The target was the citrate lyase acyl carrier protein of Lactobacillus acidophilus.

Target sequence: MEIKTTAVAGTLESSDIQIMISKGSDGIKIDLESEVKKAYGDQIEKVITETLKKYGLDNVNIKATDKGALDCVIKARTLAAAQRATETQDKPDLEVL

Starting binder sequence: SKELKKLIKKTPLKLLAAFVYYLTWVQEGASPKQAEAIKKKLKKYVKNKVEKKLFDMVMENAEDSDFVKEFLKILKNR

Predicted complex (target, then binder):
Amino acid sequence: MEIKTTAVAGTLESSDIQIMISKGSDGIKIDLESEVKKAYGDQIEKVITETLKKYGLDNVNIKATDKGALDCVIKARTLAAAQRATETQDKPDLEVL
Amino acid sequence: SKELKKLIKKTPLKLLAAFVYYLTWVQEGASPKQAEAIKKKLKKYVKNKVEKKLFDMVMENAEDSDFVKEFLKILKNR
């Protein structure tokens, strides 16, 4: 699975998360901005990482801006960003969710 | 809406994630053909009357950004 373009999914609205995904070279690297980072940052990063690995991606850079998203929202926005970035939107992989 | 809240509360998290995934594409510029492809796949995960009712409501309102904001807010408070 290959990153073909930088992509974004999600919004900066309350209860949402915005995920930007781009090609990386050394594993999955996450730059997380969240008002709840101290309490939930590890969990947010875990959900993003697990979603990307389940979709079959490694070596990506993530910019995540969290506005209080629930895990299921994080999964959905991450998968959408990943499928945009890999240009695989014609094969929605709902089993990853 | 009280109906939306009841439906979300009774719907499995995996299906709710799939609805948010669909809403992501519709709100963020998917072509009608792309949206229809996702809709067809999503429909296979709908198993009962509650889930069918939420599916129909999501499909009818997916282009309304106020609906999406309410959907996410209700999820947060589920």
């Amino acid at each position: 699975m290959e990153i073909k373009t930088t992509a974004v999914a999600g919004t900066l609205e309350s209860s949402d998360i915005q995920i930007m995904i781009s090609k990386g070279s050394d594993g999955i690297k996450i730059d997380l901005e969240s008002e709840v980072k101290k309490a939930y940052g590890d969990q947010i990063e875990k959900v993003i990482t697990e979603t990307l690995k389940k979709y079959g991606l490694d070596n990506v850079n993530i910019k995540a801006t969290d506005k209080g998203a629930l895990d299921c929202v994080i999964k959905a926005r991450t998968l959408a960003a990943a499928q945009r970035a890999t240009e695989t939107q014609d094969k929605p992989d709902l089993e990853v969710l | 809406s009280k109906e939306l809240k009841k439906l979300i509360k009774k719907t499995p998290l995996k299906l709710l994630a799939a609805f948010v995934y669909y809403l992501t594409w519709v709100q963020e510029g998917a072509s009608p053909k792309q949206a229809e492809a996702i809709k067809k796949k999503l429909k296979k995960y709908v198993k009962n009357k509650v889930e069918k009712k939420l599916f129909d409501m999501v499909m009818e309102n997916a282009e309304d950004s106020d609906f999406v904001k309410e959907f996410l807010k209700i999820l947060k408070n589920r």

All structures and effects on binding described here were computed, not measured, and reflect how a structure prediction model judged the interface.

## Mutant 1: position 13

Leu13Asp was predicted to be tolerated but brought no advantage, so the starting design remained the current lead. Leucine and aspartate alike only grazed target Cys72 from binder helix 2, suggesting that this position lay too far out to matter much. Binder Lys14 lost its salt bridge to target Glu95 without evident net cost.

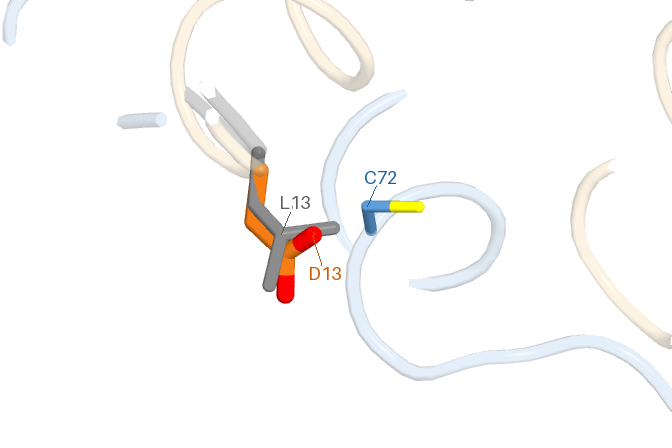
Leu13Asp beside target Cys72, with the old side chain in gray, the new one in orange and the target in blue. The close-ups each come from a single predicted structure, whose polar contacts are dashed; the text goes by what most predictions agree on, which may be fewer bonds.

## Mutant 2: positions 13, 18, 37 and 42

Predicted affinity increased with Leu13Asp, Ala18Met, Ala37Lys and Leu42Ile, and this mutant became the current lead. Met18 reached target Leu94 and Leu97, where alanine had scarcely touched Leu97. In helix 3, Ile42 settled against target Leu94, while Lys37 gained contact with target Pro92 and a hydrogen bond to the Asp90 backbone. Fuller coverage of this largely nonpolar stretch probably helped. Leu13Asp had been neutral alone, but the other contributions could not be separated.

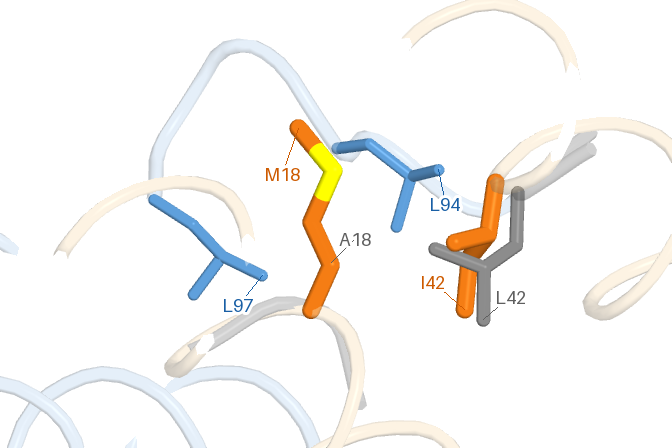
Ala18Met and Leu42Ile with target Leu94 and Leu97.

## Mutant 3: position 78

Arg78Gln left predicted binding about the same, and the current lead was kept. The binder's terminal arginine had only brushed target Leu70, and glutamine made no lasting contact, so the arginine appeared dispensable.

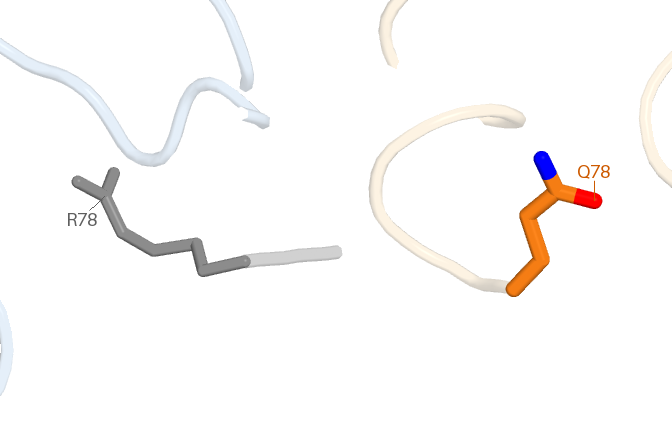
Arg78Gln, with the old binder overlaid on the new pose and no target residue near enough to show.

## Mutant 4: positions 18, 20, 34 and 42

The combination of Met18Leu, Val20Ala, Gln34Glu and Ile42Leu was strongly disfavored by the calculation and was discarded. Leu18 preserved contact with target Leu94 and Leu97, but Ala20 was too short to fit against target Val73 and Ala76 as valine had. Glu34 lost the hydrogen bond to the target Gln89 backbone, and Leu42 drew away from target Leu94. Looser nonpolar packing was a plausible cause, although no single change was isolated.

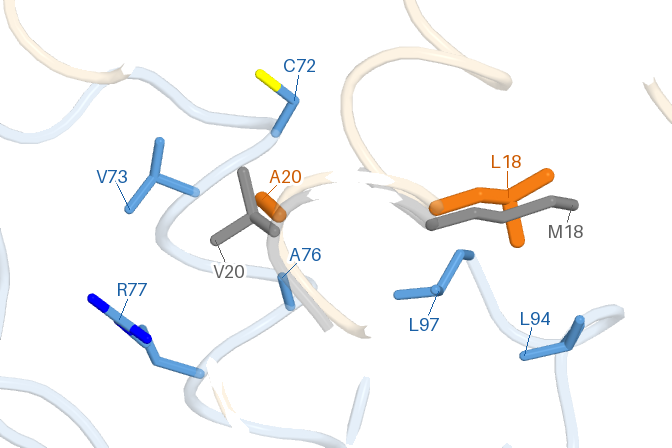
Val20Ala and Met18Leu with target Cys72, Val73, Ala76, Arg77, Leu94 and Leu97.

## Mutant 5: position 78

Predicted binding was weaker with Arg78Trp, which was not retained. Like arginine, tryptophan only skimmed target Leu70, so local contacts did not explain the result. Elsewhere, binder Thr24 and Glu28 lost hydrogen bonds to target Arg84 and Gly10, respectively, which may indicate an indirect effect on helix 2.

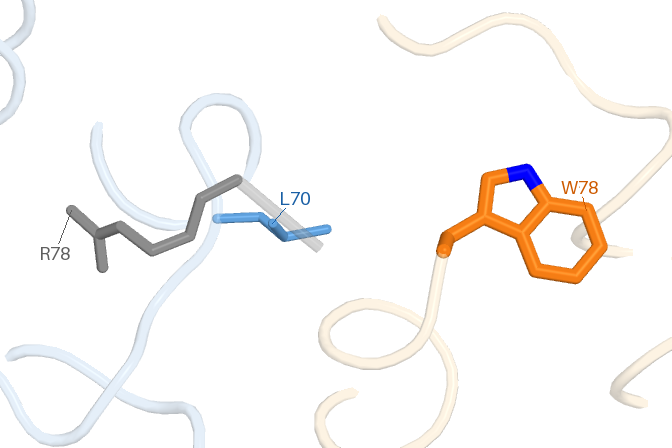
Arg78Trp near target Leu70, with the old binder overlaid on the new pose.

## Mutant 6: positions 25, 32, 68 and 78

Together, Trp25Gln, Pro32Glu, Val68Ala and Arg78Gln were computed to be slightly favorable, and all were carried into the current lead. Trp25 had rested against target Ala80, Arg84 and Gln89, whereas the smaller glutamine hydrogen-bonded to Arg84. Binder Gln34 also switched its hydrogen bond from target Gln89 to Asp90. A polar side chain may suit this polar rim. The other changed positions made no steady target contact, but could have acted through the binder's fold.

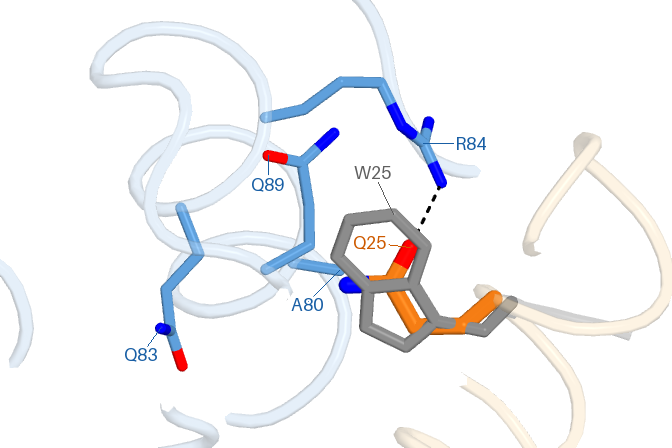
Trp25Gln with target Ala80, Gln83, Arg84 and Gln89.

## Mutant 7: positions 17, 41, 43 and 72

Ala17Ser, Lys41Gln, Lys43Glu and Leu72Tyr were jointly predicted to be very damaging, and none was kept. Ser17 added a hydrogen bond to the target Cys72 backbone but placed a hydroxyl beside nonpolar Leu97. In helix 5, Tyr72 traded leucine's contacts with target Asp16 and Val73 for contact and a hydrogen bond with Arg77. Gln41 still bonded to the target Pro92 backbone, and Glu43 lay outside the interface. The new hydrogen bonds apparently did not offset a poorer nonpolar fit.

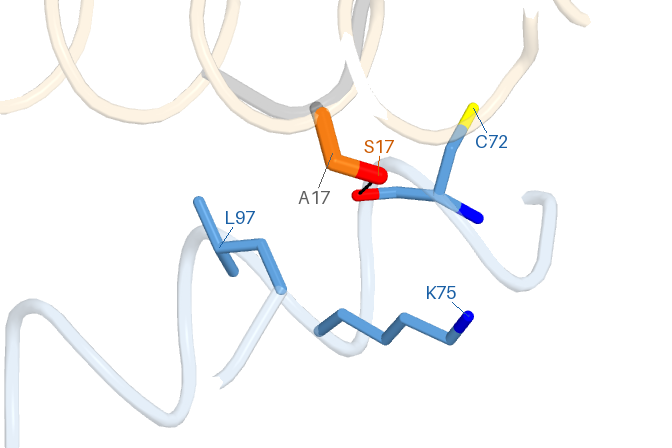
Ala17Ser with target Cys72, Lys75 and Leu97.

## Mutant 8: positions 2, 18, 24 and 34

With Lys2Glu, Met18Leu, Thr24Val and Gln34Asn, predicted affinity decreased sharply, leaving the current lead in place. Valine resembles threonine in shape but lacks its hydroxyl, and position 24 lost its hydrogen bond to target Arg77 along with contact to Ala80. The shorter Asn34 touched target Asp90 but no longer hydrogen-bonded to it. Leu18 kept methionine's partners and position 2 had none, so the lost polar bonds offered the likeliest explanation.

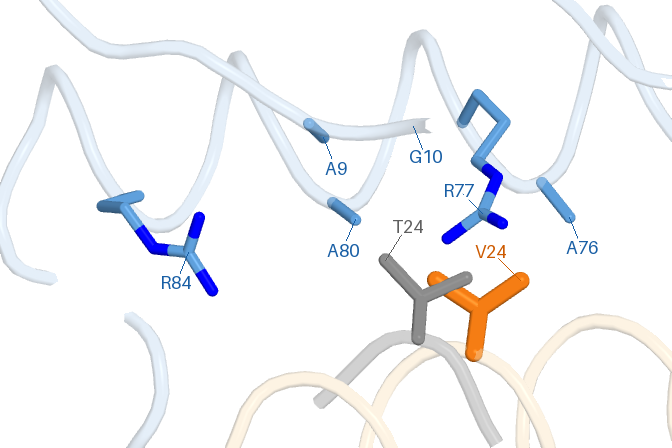
Thr24Val among target Ala9, Gly10, Ala76, Arg77, Ala80 and Arg84.

## Mutant 9: positions 17, 34, 38 and 41

The set Ala17Ser, Gln34Asp, Ile38Leu and Lys41Glu was computed to be unfavorable and was dropped. Ser17 again bonded to the target Cys72 backbone, and Leu38 touched target Leu94 as well as Pro92. However, Asp34 replaced a hydrogen bond to target Asp90 with a contact between like charges, and Glu41 lost the bond to the target Pro92 backbone. Added negative charge on helix 3 may have been a poor match for this acidic target segment.

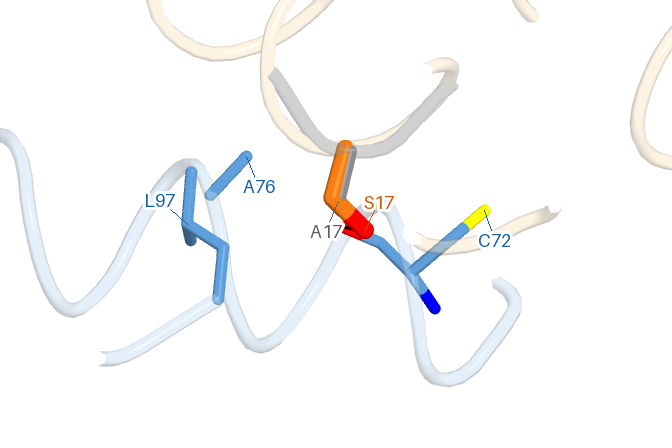
Ala17Ser with target Cys72, Ala76 and Leu97.

## Mutant 10: position 41

Lys41Val was computed to be neutral and did not replace the current lead. Valine gave up lysine's contact and backbone hydrogen bond with target Pro92 and leaned on Leu94 instead, while binder Lys14 gained a salt bridge to target Glu95. The hydrogen bond therefore seemed replaceable.

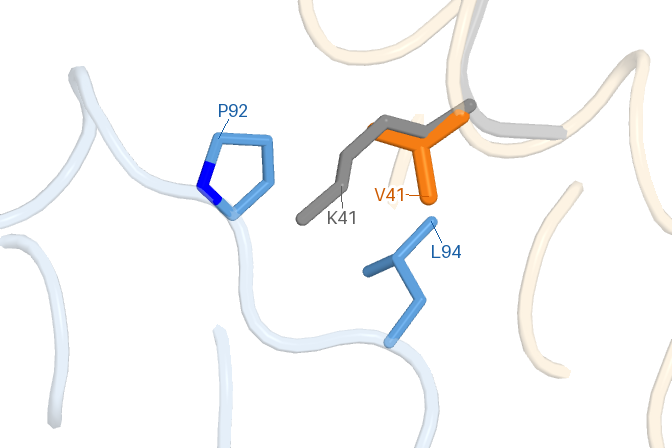
Lys41Val with target Pro92 and Leu94.

## Mutant 11: positions 13, 18, 21 and 72

For Asp13Val, Met18Phe, Tyr21Ile and Leu72Lys, predicted binding was far weaker, and the mutant was rejected. The binder could not be placed reliably, so its new contacts were unknown. In the current lead, Tyr21 had spanned target Leu79, Ala80, Pro92, Leu94 and Leu97 and hydrogen-bonded to Gln83. Removing that ring was a likely cause, though extra bulk at position 18 or a charge near target Val73 could have contributed.

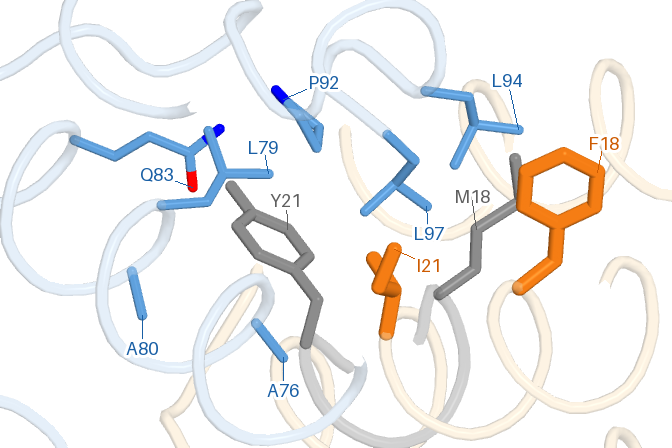
Tyr21Ile and Met18Phe with target Ala76, Leu79, Ala80, Gln83, Pro92, Leu94 and Leu97.

## Mutant 12: positions 13, 17, 28 and 72

Combining Asp13Glu, Ala17Met, Glu28Ser and Leu72Arg was computed to be highly unfavorable, so the current lead stood. Binder Glu13 remained peripheral, while Met17 extended to target Lys75. Ser28 lost glutamate's salt bridge to target Arg84 and hydrogen bond to the Gly10 backbone, although its own backbone bonded to Arg84. Arg72 formed salt bridges with target Glu13 and Asp16 but came close to Arg77. Repulsion there, crowding at position 17 or the losses at position 28 may have outweighed these gains.

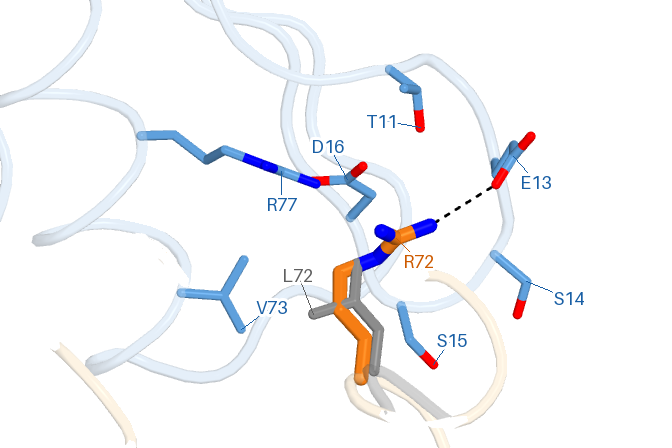
Leu72Arg with nearby target residues, including Glu13, Asp16, Val73 and Arg77.

## Mutant 13: position 72

Leu72Val was slightly favored by the calculation and was adopted into the current lead. Valine retained the contacts with target Asp16 and Val73. Binder Val20 now reached target Arg77, Thr24 reached target Ala9, and Lys73 formed a salt bridge with target Glu13, although Gln25 lost its hydrogen bond to target Arg84. The smaller side chain may have let its neighbors sit closer to the target.

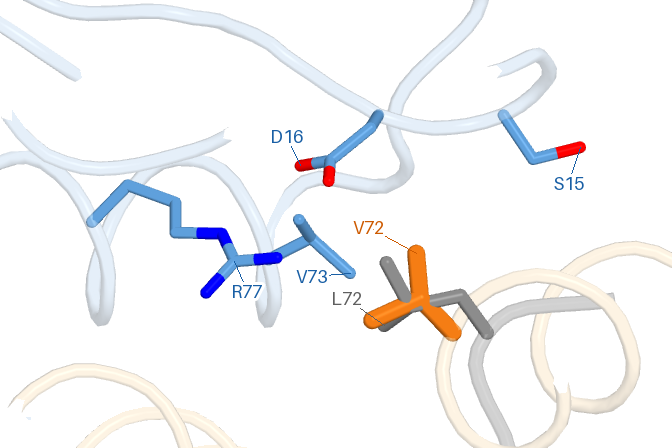
Leu72Val with target Ser15, Asp16, Val73 and Arg77.

## Mutant 14: positions 17, 41, 69 and 76

Ala17Met, Lys41Val, Lys69Asn and Lys76His together decreased predicted affinity and were not carried forward. In helix 5, Asn69 lost the salt bridge to target Glu13, and His76 kept target Leu70 but lost Ser15 and the hydrogen bond to the Gly68 backbone. Met17 again reached target Lys75, while binder Met18 parted from target Leu97. Since Lys41Val had been tolerated alone in an earlier lead, the other changes were the more probable causes.

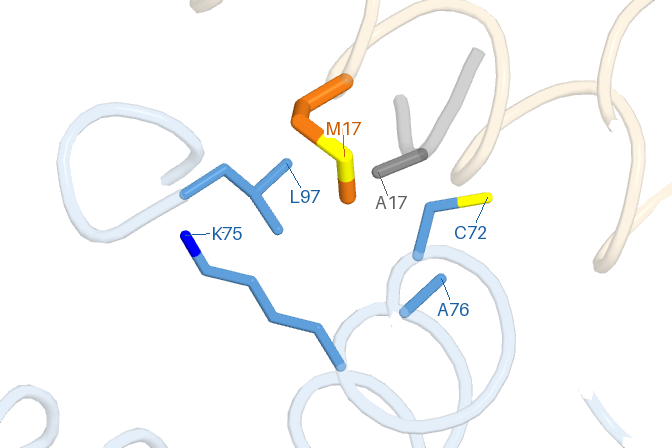
Ala17Met with target Cys72, Lys75, Ala76 and Leu97.

## Mutant 15: positions 17, 38, 41 and 73

A mutant carrying Ala17Met, Ile38Met, Lys41Ile and Lys73Tyr had much weaker predicted binding and was set aside. Met38 stayed on target Pro92, Ile41 moved from target Pro92 to Leu94, and Tyr73 lost the salt bridge to target Glu13. Met17 kept alanine's partners, but as in the other Ala17Met mutants, binder Met18 lost target Leu97 and binder Val20 lost some of its contacts. This pattern suggested that a long side chain at position 17 pushed helix 2 outward.

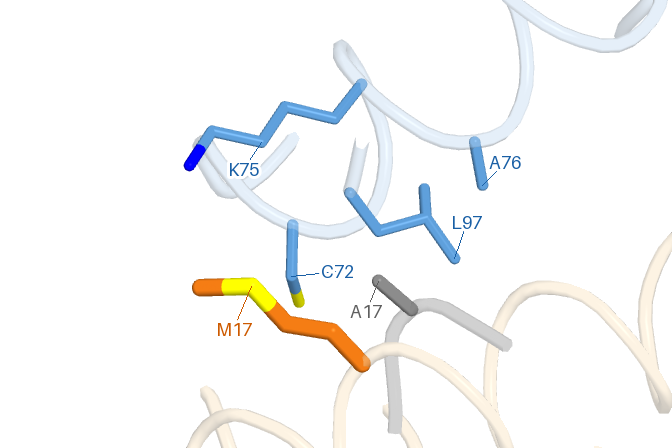
Ala17Met beside target Cys72, Lys75, Ala76 and Leu97.

## Mutant 16: position 32

Glu32Lys was predicted to be tolerated, with no gain over the current lead, and was not adopted. Neither side chain made steady contact with the target, which probably explains why reversing this helix 3 charge mattered little despite some contact shifts elsewhere.

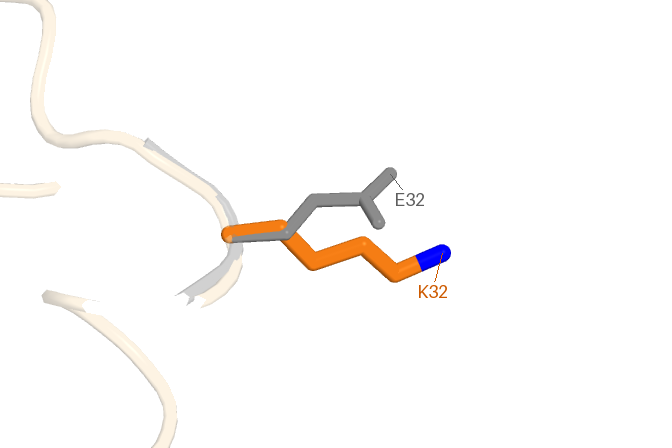
Glu32Lys, with no target residue near enough to show.

## Mutant 17: position 41

Lys41Glu alone was disfavored by the calculation, and lysine was retained. Glutamate still touched target Pro92 but could not donate a hydrogen bond to its backbone, and binder Gln34 lost its bond to target Asp90. Valine had given up the Pro92 bond without penalty, so the likelier problem was negative charge near the target segment bearing Asp90 and Glu95.

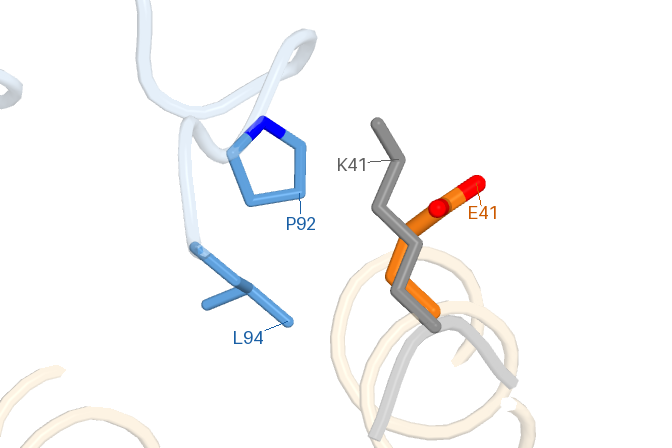
Lys41Glu with target Pro92 and Leu94.

## Mutant 18: positions 20, 21, 25 and 63

Val20Ala, Tyr21Ile, Gln25Phe and Glu63Asp were predicted to be severely damaging as a group, and the current lead was unchanged. Ala20 lost valine's hold on target Val73, Ala76 and Arg77. Ile21 touched target Ala76 and Leu97 but lost most of tyrosine's contacts, including the hydrogen bond to Gln83. The binder shifted, and Phe25 lay against target Leu79, Ala80 and Gln83, apparently without making up for the missing tyrosine. Position 63 remained off the interface.

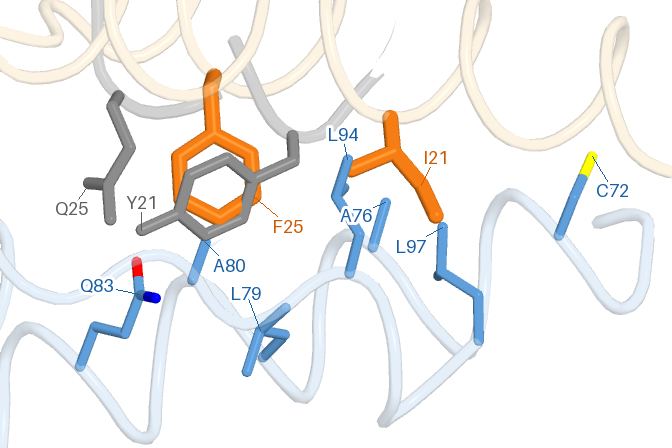
Tyr21Ile and Gln25Phe with target residues including Ala76, Leu79, Ala80, Gln83 and Leu97.

## Final design and target preferences

Mutant 13 was the best design overall, with a confidently modelled interface and far stronger predicted binding than the start. It carried Leu13Asp, Ala18Met, Trp25Gln, Pro32Glu, Ala37Lys, Leu42Ile, Val68Ala, Leu72Val and Arg78Gln.

Final binder sequence: SKELKKLIKKTPDKLLAMFVYYLTQVQEGASEKQAEKIKKKIKKYVKNKVEKKLFDMVMENAEDSDFAKEFVKILKNQ

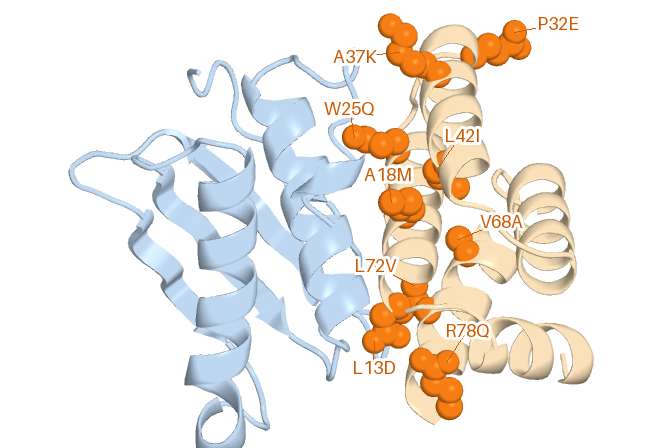
The final complex, with the target in pale blue, the binder in pale orange and side chains that differ from the start as orange spheres.

The predictions favored a closely fitting, mostly nonpolar face on binder helix 2, although much of the evidence came from combined changes. Tyr21 was central, placing a ring in the target's hydrophobic patch and a hydroxyl at Gln83. Around it, the preferred binder residues were a small Ala17 against target Cys72, Met18 against target Leu94 and Leu97, and Val20 against target Val73 and Ala76. Polar Thr24, Gln25 and Glu28 met target Arg77 and Arg84 at the rim.

On helix 3, the calculations favored nonpolar Ile38 and Ile42 over target Pro92 and Leu94, hydrogen bond donors Gln34 and Lys37 toward target Asp90, and lysine or valine at position 41. On helix 5, they favored a compact Val72, with lysines at 69, 73 and 76 facing the target loops around Glu13 and Gly68. The predictions argued against acidic residues at binder positions 41 and probably 34, tryptophan at 78, and combinations that enlarged 17 or 72, shrank 20, or removed the ring at 21 or the hydroxyl at 24.